Designing a minibinder for a corrinoid adenosyltransferase

The target is a corrinoid adenosyltransferase from an unclassified member of the Parcubacteria group.

Target sequence: MEVLGCLDEFNSLLGLIRCRQTNQKFKDILKNIQENLFIIQAGVGKVAFNHKLKVPVFNKAETGKTEKLIDLFEKLLAPGKGFVISGENEISAWLDYARAVARKTERSVLKLKKLNPDIFAYLNRLSGLLYVMARVAAKKKNTKESQPAYSL

Starting binder sequence: DAEKLLKKLQKAAEKGDYKKMIKFMKKLKKKLRKKAKKDKKKKPLFEYLADLLEYIIKLFESGDDDETIKQAQEMLNYAMPAIGALFLHQ

Computed backbone of the complex, before any changes:
Amino acid sequence: MEVLGCLDEFNSLLGLIRCRQTNQKFKDILKNIQENLFIIQAGVGKVAFNHKLKVPVFNKAETGKTEKLIDLFEKLLAPGKGFVISGENEISAWLDYARAVARKTERSVLKLKKLNPDIFAYLNRLSGLLYVMARVAAKKKNTKESQPAYSL
Amino acid sequence: DAEKLLKKLQKAAEKGDYKKMIKFMKKLKKKLRKKAKKDKKKKPLFEYLADLLEYIIKLFESGDDDETIKQAQEMLNYAMPAIGALFLHQ
């Protein structure tokens, strides 16, 4: 099942990132995402395996919570002169990789027409959250954000 | 503990030992039900995983064809990481 493989990869990557960093707020956010992904995996599994088991209900409030976190982190990144080279901060690089995996996962899940639309809304916001978290992680190292590789 | 059961279940699955797989899945199901009673926030997820293991056990016990057994194995492959993460990170 391609879609279940994507979700498993994404969830596992968040677990790896949690283990490799010390920022407790980031750890709590990533753990919450993983818990929501397990609920989403249950819903996807019901469709993919065509089983009739009752699955846990996805809490639509999680999308709003994600949107609030994006707004918070965007305020921390408010316009400034600082730049950070992508990949010079290990945690920022892992989070940016997780952002790309989140986008791949979202596209795979979108192929399933029978899922709760609240799940689609949530997955749509996750790559944005991981993006701003990666930028916050990079900015806290107090290094200039570099141009894309083609400018170096 | 649950980590030991998961390792034994994985090893039985690698060997295709369905009798041992069922044995370890039944033990793991009991641990999931017990965890569900203690963690009200995650109770629905723990109960679902226990129900899923019960469903997989029935597929192995009643499955006569390769497709049913393959489906049961694939379902277990996706269930085990979720169980491991939820037990070991509690």

All structures and outcomes here are computational predictions about the binding interface, not measurements.

Round 1. M75F/Y78H changes two residues in the binder's fourth helix. Both Met75 and Tyr78 touch the target's Phe49, and Tyr78 also meets Leu4 and hydrogen-bonds to the backbone of Met1. The predicted effect on binding is a probable impairment, so the starting design remains the baseline. Both new rings reach target Phe49, and His78 touches Leu4 and Gln41 but loses Met1. The binder's Gln71 and Tyr55 also lose contacts, which suggests a disturbed fit, though neither change can be singled out.

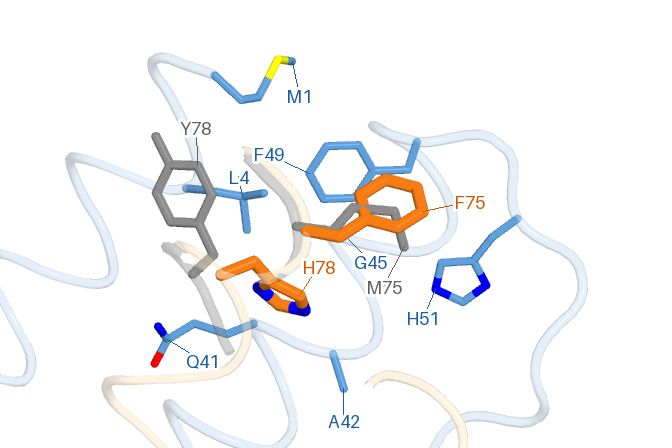
M75F/Y78H, with old side chains in gray, new ones in orange and target residues, including Met1, Leu4, Gln41 and Phe49, in blue. Each close-up shows one of several predicted models, with close polar atoms joined by dashes; only those that persist from model to model count as bonds in the text.

Round 2. L45F replaces a leucine in the binder's third helix that rests against target Phe38. The variant is predicted to be a weaker binder than the baseline and is dropped. Phe45 touches target Phe38, Ile39 and Pro56, but the binder's Tyr48 loses its packing with target His51 and Leu53. The bulky ring may gain its contacts at a neighbor's expense.

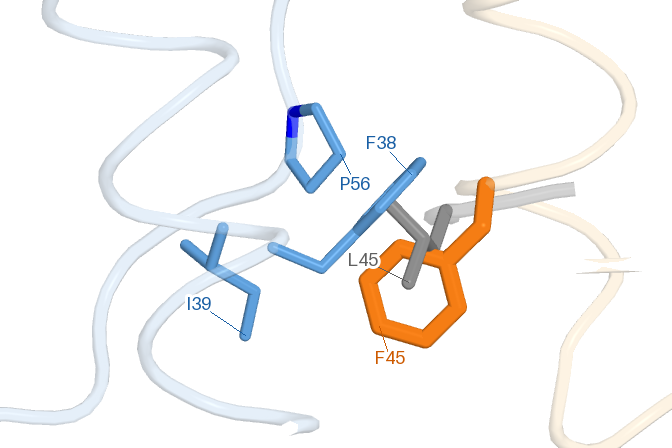
L45F beside target Phe38, Ile39 and Pro56.

Round 3. Here Y48L is examined. The binder's Tyr48, in the third helix, lies against target Ala42 and the loop residues His51, Leu53, Val55 and Pro56, and it hydrogen-bonds to His51. Predicted binding is greatly diminished, and the baseline stays. The variant cannot be placed reliably on the target, so there are no new contacts to read. Leucine is hydrophobic, but it probably cannot fill the space of a broad, flat ring.

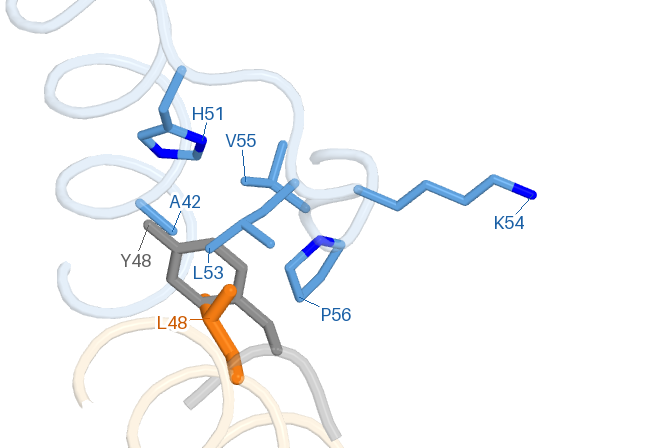
Y48L with target Ala42 and the loop from His51 to Pro56.

Round 4. Q71K/E74D alters the fourth helix, where the binder's Gln71 hydrogen-bonds to the backbone of target Phe49 and Glu74 leans on the same residue. This binder is expected to bind about as strongly as the baseline, which is retained. Lys71 keeps the hydrogen bond and adds packing against Phe49, and Asp74 stays in contact. The new pair seems to do much the same job as the old.

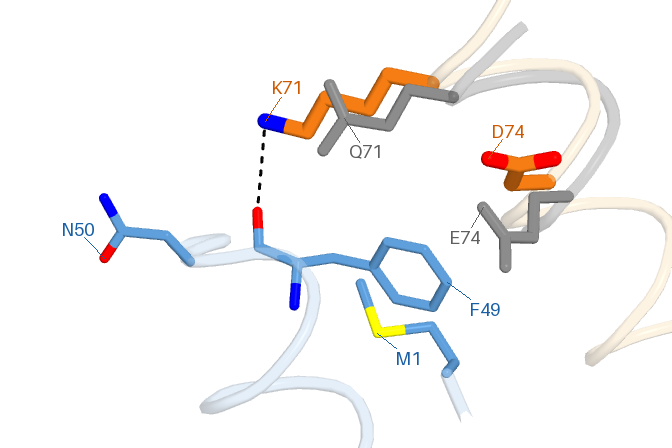
Q71K/E74D near target Met1, Phe49 and Asn50.

Round 5. Q71E exchanges the binder's amide, hydrogen-bonded to the backbone of target Phe49, for a carboxylate. The prediction is a probable wash, and the change is not kept. Glu71 loses the bond and only grazes Phe49, so that bond appears to contribute little.

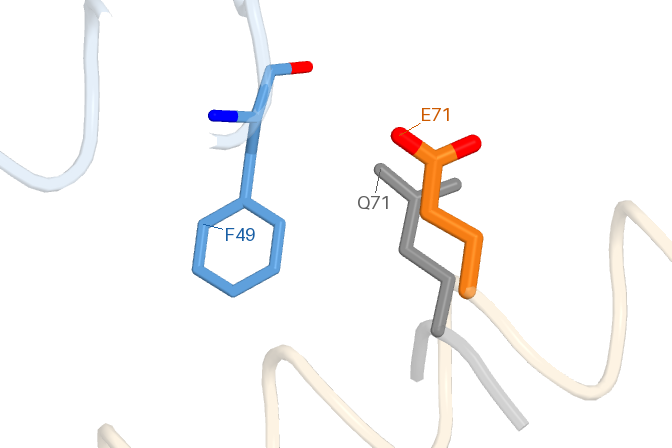
Q71E next to target Phe49.

Round 6. D51N removes a charge from the binder's third helix, where Asp51 touches target Leu53. The variant is modelled as about equally effective, leaving the baseline in place. Asn51 makes only faint contact with Leu53. Neither the charge nor this small contact seems important.

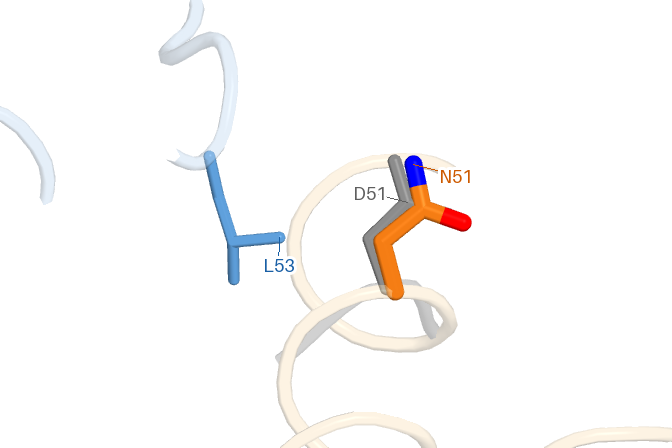
D51N next to target Leu53.

Round 7. K42Y changes a binder loop residue, Lys42, that lies against target Glu35 and forms a salt bridge with it. Computed binding is enhanced, and K42Y enters the baseline. Tyr42 stays against Glu35 and hydrogen-bonds to it. The binder's Leu45 also gains target Ile39, and its His89 gains Gln34 and Glu35. An exposed salt bridge is often worth little because water competes for both charges, so a ring that keeps a polar link while covering more surface may serve better.

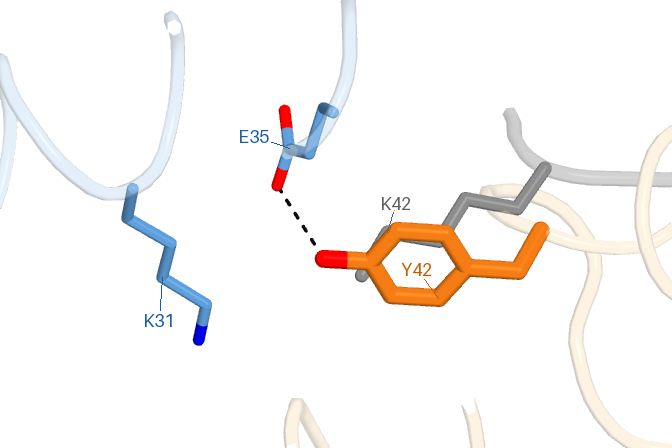
K42Y with target Lys31 and Glu35.

Round 8. Y55E replaces a third-helix tyrosine that contacts target His51 and Leu53. This binder is predicted to bind about as well as the baseline and is not carried forward. Glu55 just brushes Leu53 and no longer meets His51. Losing the ring costs little, perhaps because it sits at the margin of the interface.

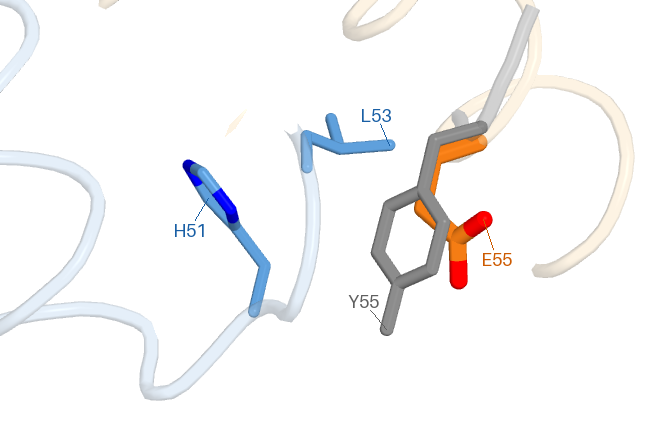
Y55E beside target His51 and Leu53.

Round 9. Y48D puts a short acid in place of the binder's Tyr48, which spans target Ala42 and the loop from His51 to Pro56. The prediction is a probable impairment, and a large one, so Tyr48 stays. Asp48 reaches only target Pro56, while the binder's Leu45 loses Pro56 and its Leu52 loses Leu53. As with leucine, the ring's surface is missing, and here a charge also faces largely nonpolar neighbors.

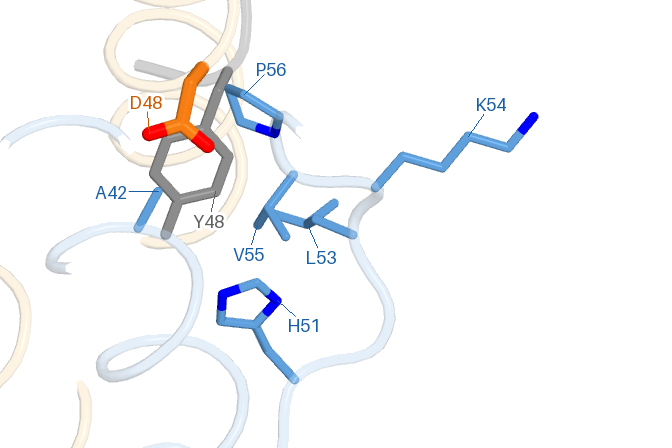
Y48D with target Ala42 and the loop from His51 to Pro56.

Round 10. Y48F removes only the hydroxyl from the same binder tyrosine, which hydrogen-bonds to target His51. The variant is expected to be about as effective as the baseline, which keeps its tyrosine. Phe48 loses the bond but preserves all the packing. Taken with the leucine and aspartate variants, this suggests that the aromatic ring is what matters.

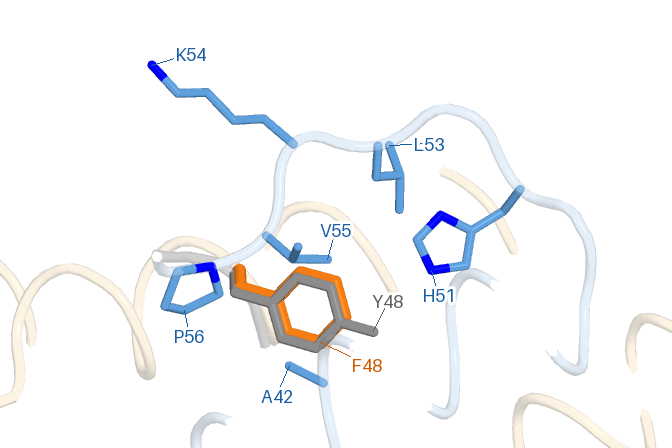
Y48F with target Ala42, His51, Leu53, Val55 and Pro56.

Round 11. Next comes Y78M, in the fourth helix. In the current baseline, the binder's Tyr78 touches target Leu4 and Phe49. Predicted binding is essentially unaffected, and the baseline stands. Met78 reaches both residues, so a flexible nonpolar chain can apparently stand in for this ring.

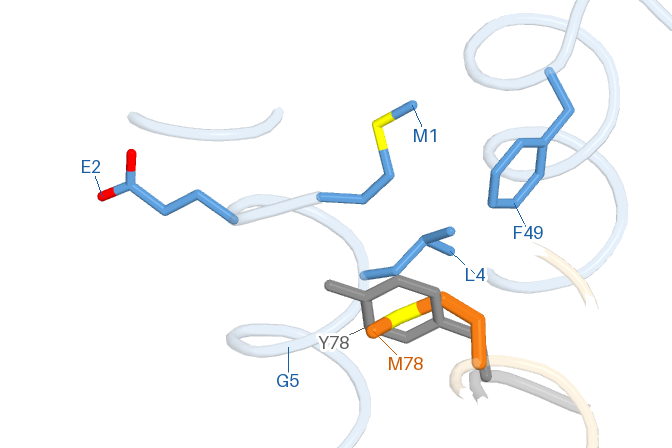
Y78M near target Met1, Leu4 and Phe49.

Round 12. Y48F/M75R changes the binder's Tyr48, set against target Ala42 and the His51 loop, together with Met75, which rests on target Phe49. This binder is computed to bind far more weakly than the baseline and is discarded. Arg75 touches Phe49 and hydrogen-bonds to its backbone, while the binder's Gln71 loses its own bond there. The binder's Phe48 and Tyr55 both lack contact with target His51. Since Y48F alone is tolerated, suspicion falls on arginine, by itself or in combination, perhaps because its charge suits the nonpolar Phe49 poorly.

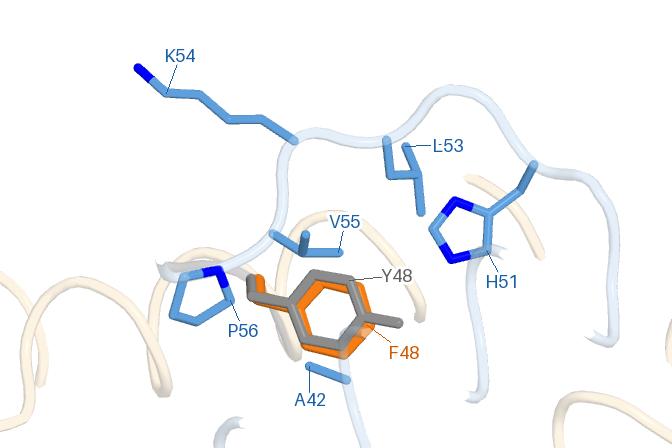
The Y48F change of this pair, with target Ala42 and the loop from His51 to Pro56.

Round 13. L45A/D51I alters the third helix, where the binder's Leu45 now meets target Phe38, Ile39 and Pro56, and Asp51 meets Leu53. The predicted result is probably a severe impairment, and neither change is kept. No dependable bound arrangement emerges. Alanine may leave a gap beside target Phe38, but isoleucine at binder position 51 is untested alone and could share the blame.

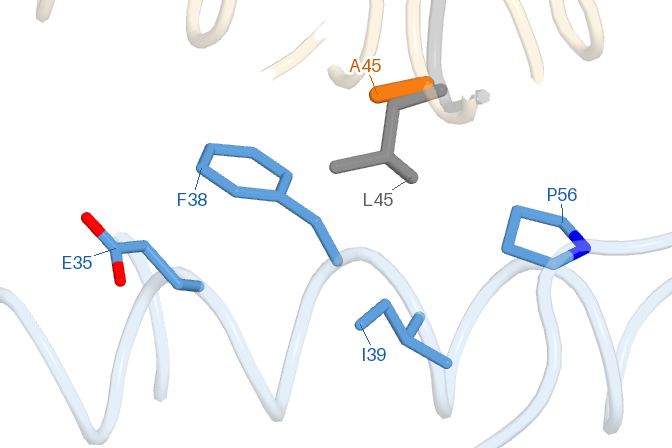
L45A, laid onto the earlier design's pose, with target Glu35, Phe38, Ile39 and Pro56.

Round 14. M75E places an acid where the binder's Met75 lies against target Phe49. The variant is predicted to be a weaker binder, so methionine stays. Glu75 still touches Phe49 and adds a hydrogen bond to target His51, and the binder's Glu74 gains contact with Phe49. These gains do not explain the decline. As with arginine, the cost may lie in partly burying a charge.

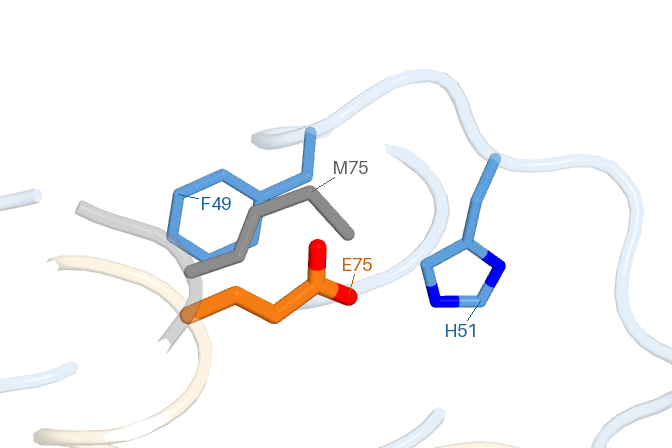
M75E beside target Phe49 and His51.

Round 15. Here L45Q/A82L is examined. The binder's Leu45 contacts target Phe38, Ile39 and Pro56, while Ala82, in the fourth helix, scarcely reaches Phe38. Modelled binding is enhanced, and both changes join the baseline. Gln45 retains only Phe38, whereas Leu82 fits against Phe38 and Gln41. The binder's Leu49 gains target Phe38, and its Tyr78 gains Gly45 and a hydrogen bond to the backbone of Gln41. Some packing between the binder's third helix and the target loop is lost. Fuller coverage of Phe38 may outweigh that loss, but neither change is tested separately.

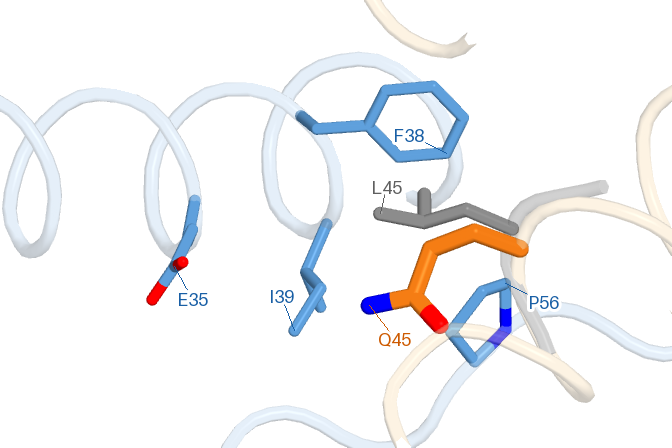
The L45Q change of this pair, with target Glu35, Phe38, Ile39 and Pro56.

The best design overall is K42Y/L45Q/A82L. It is predicted to bind more strongly than the starting design, and its interface is modelled with confidence.

Final binder sequence: DAEKLLKKLQKAAEKGDYKKMIKFMKKLKKKLRKKAKKDKKYKPQFEYLADLLEYIIKLFESGDDDETIKQAQEMLNYAMPLIGALFLHQ

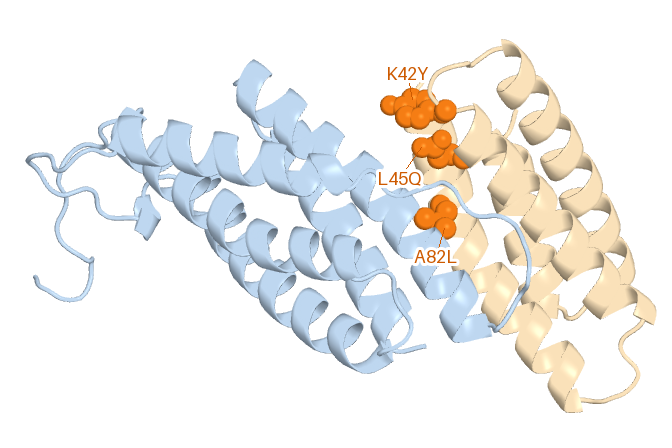
The final complex, with the target in pale blue, the binder in pale orange and the side chains that differ from the start as orange spheres.

For this target, the predictions favor an aromatic ring at binder position 48, either tyrosine or phenylalanine, set between target Ala42 and the loop from His51 to Pro56. They favor nonpolar cover for target Phe49, with methionine at binder position 75 and tyrosine or methionine at 78. Target Phe38 is well served by the binder's Leu49, Leu82 and Leu86 together with Gln45, although the evidence for Gln45 and Leu82 applies only to the pair. Facing target Glu35, tyrosine at binder position 42 is preferred to lysine.

Binder positions 51, 55, 71 and 74 tolerate the polar replacements tried. The predictions argue against losing the ring at 48, placing a charge at 75 or crowding 45 with phenylalanine, and they cast doubt on the pairs M75F/Y78H and L45A/D51I. Overall, they favor well-fitted cover of the target's nonpolar surface more than any single hydrogen bond or salt bridge.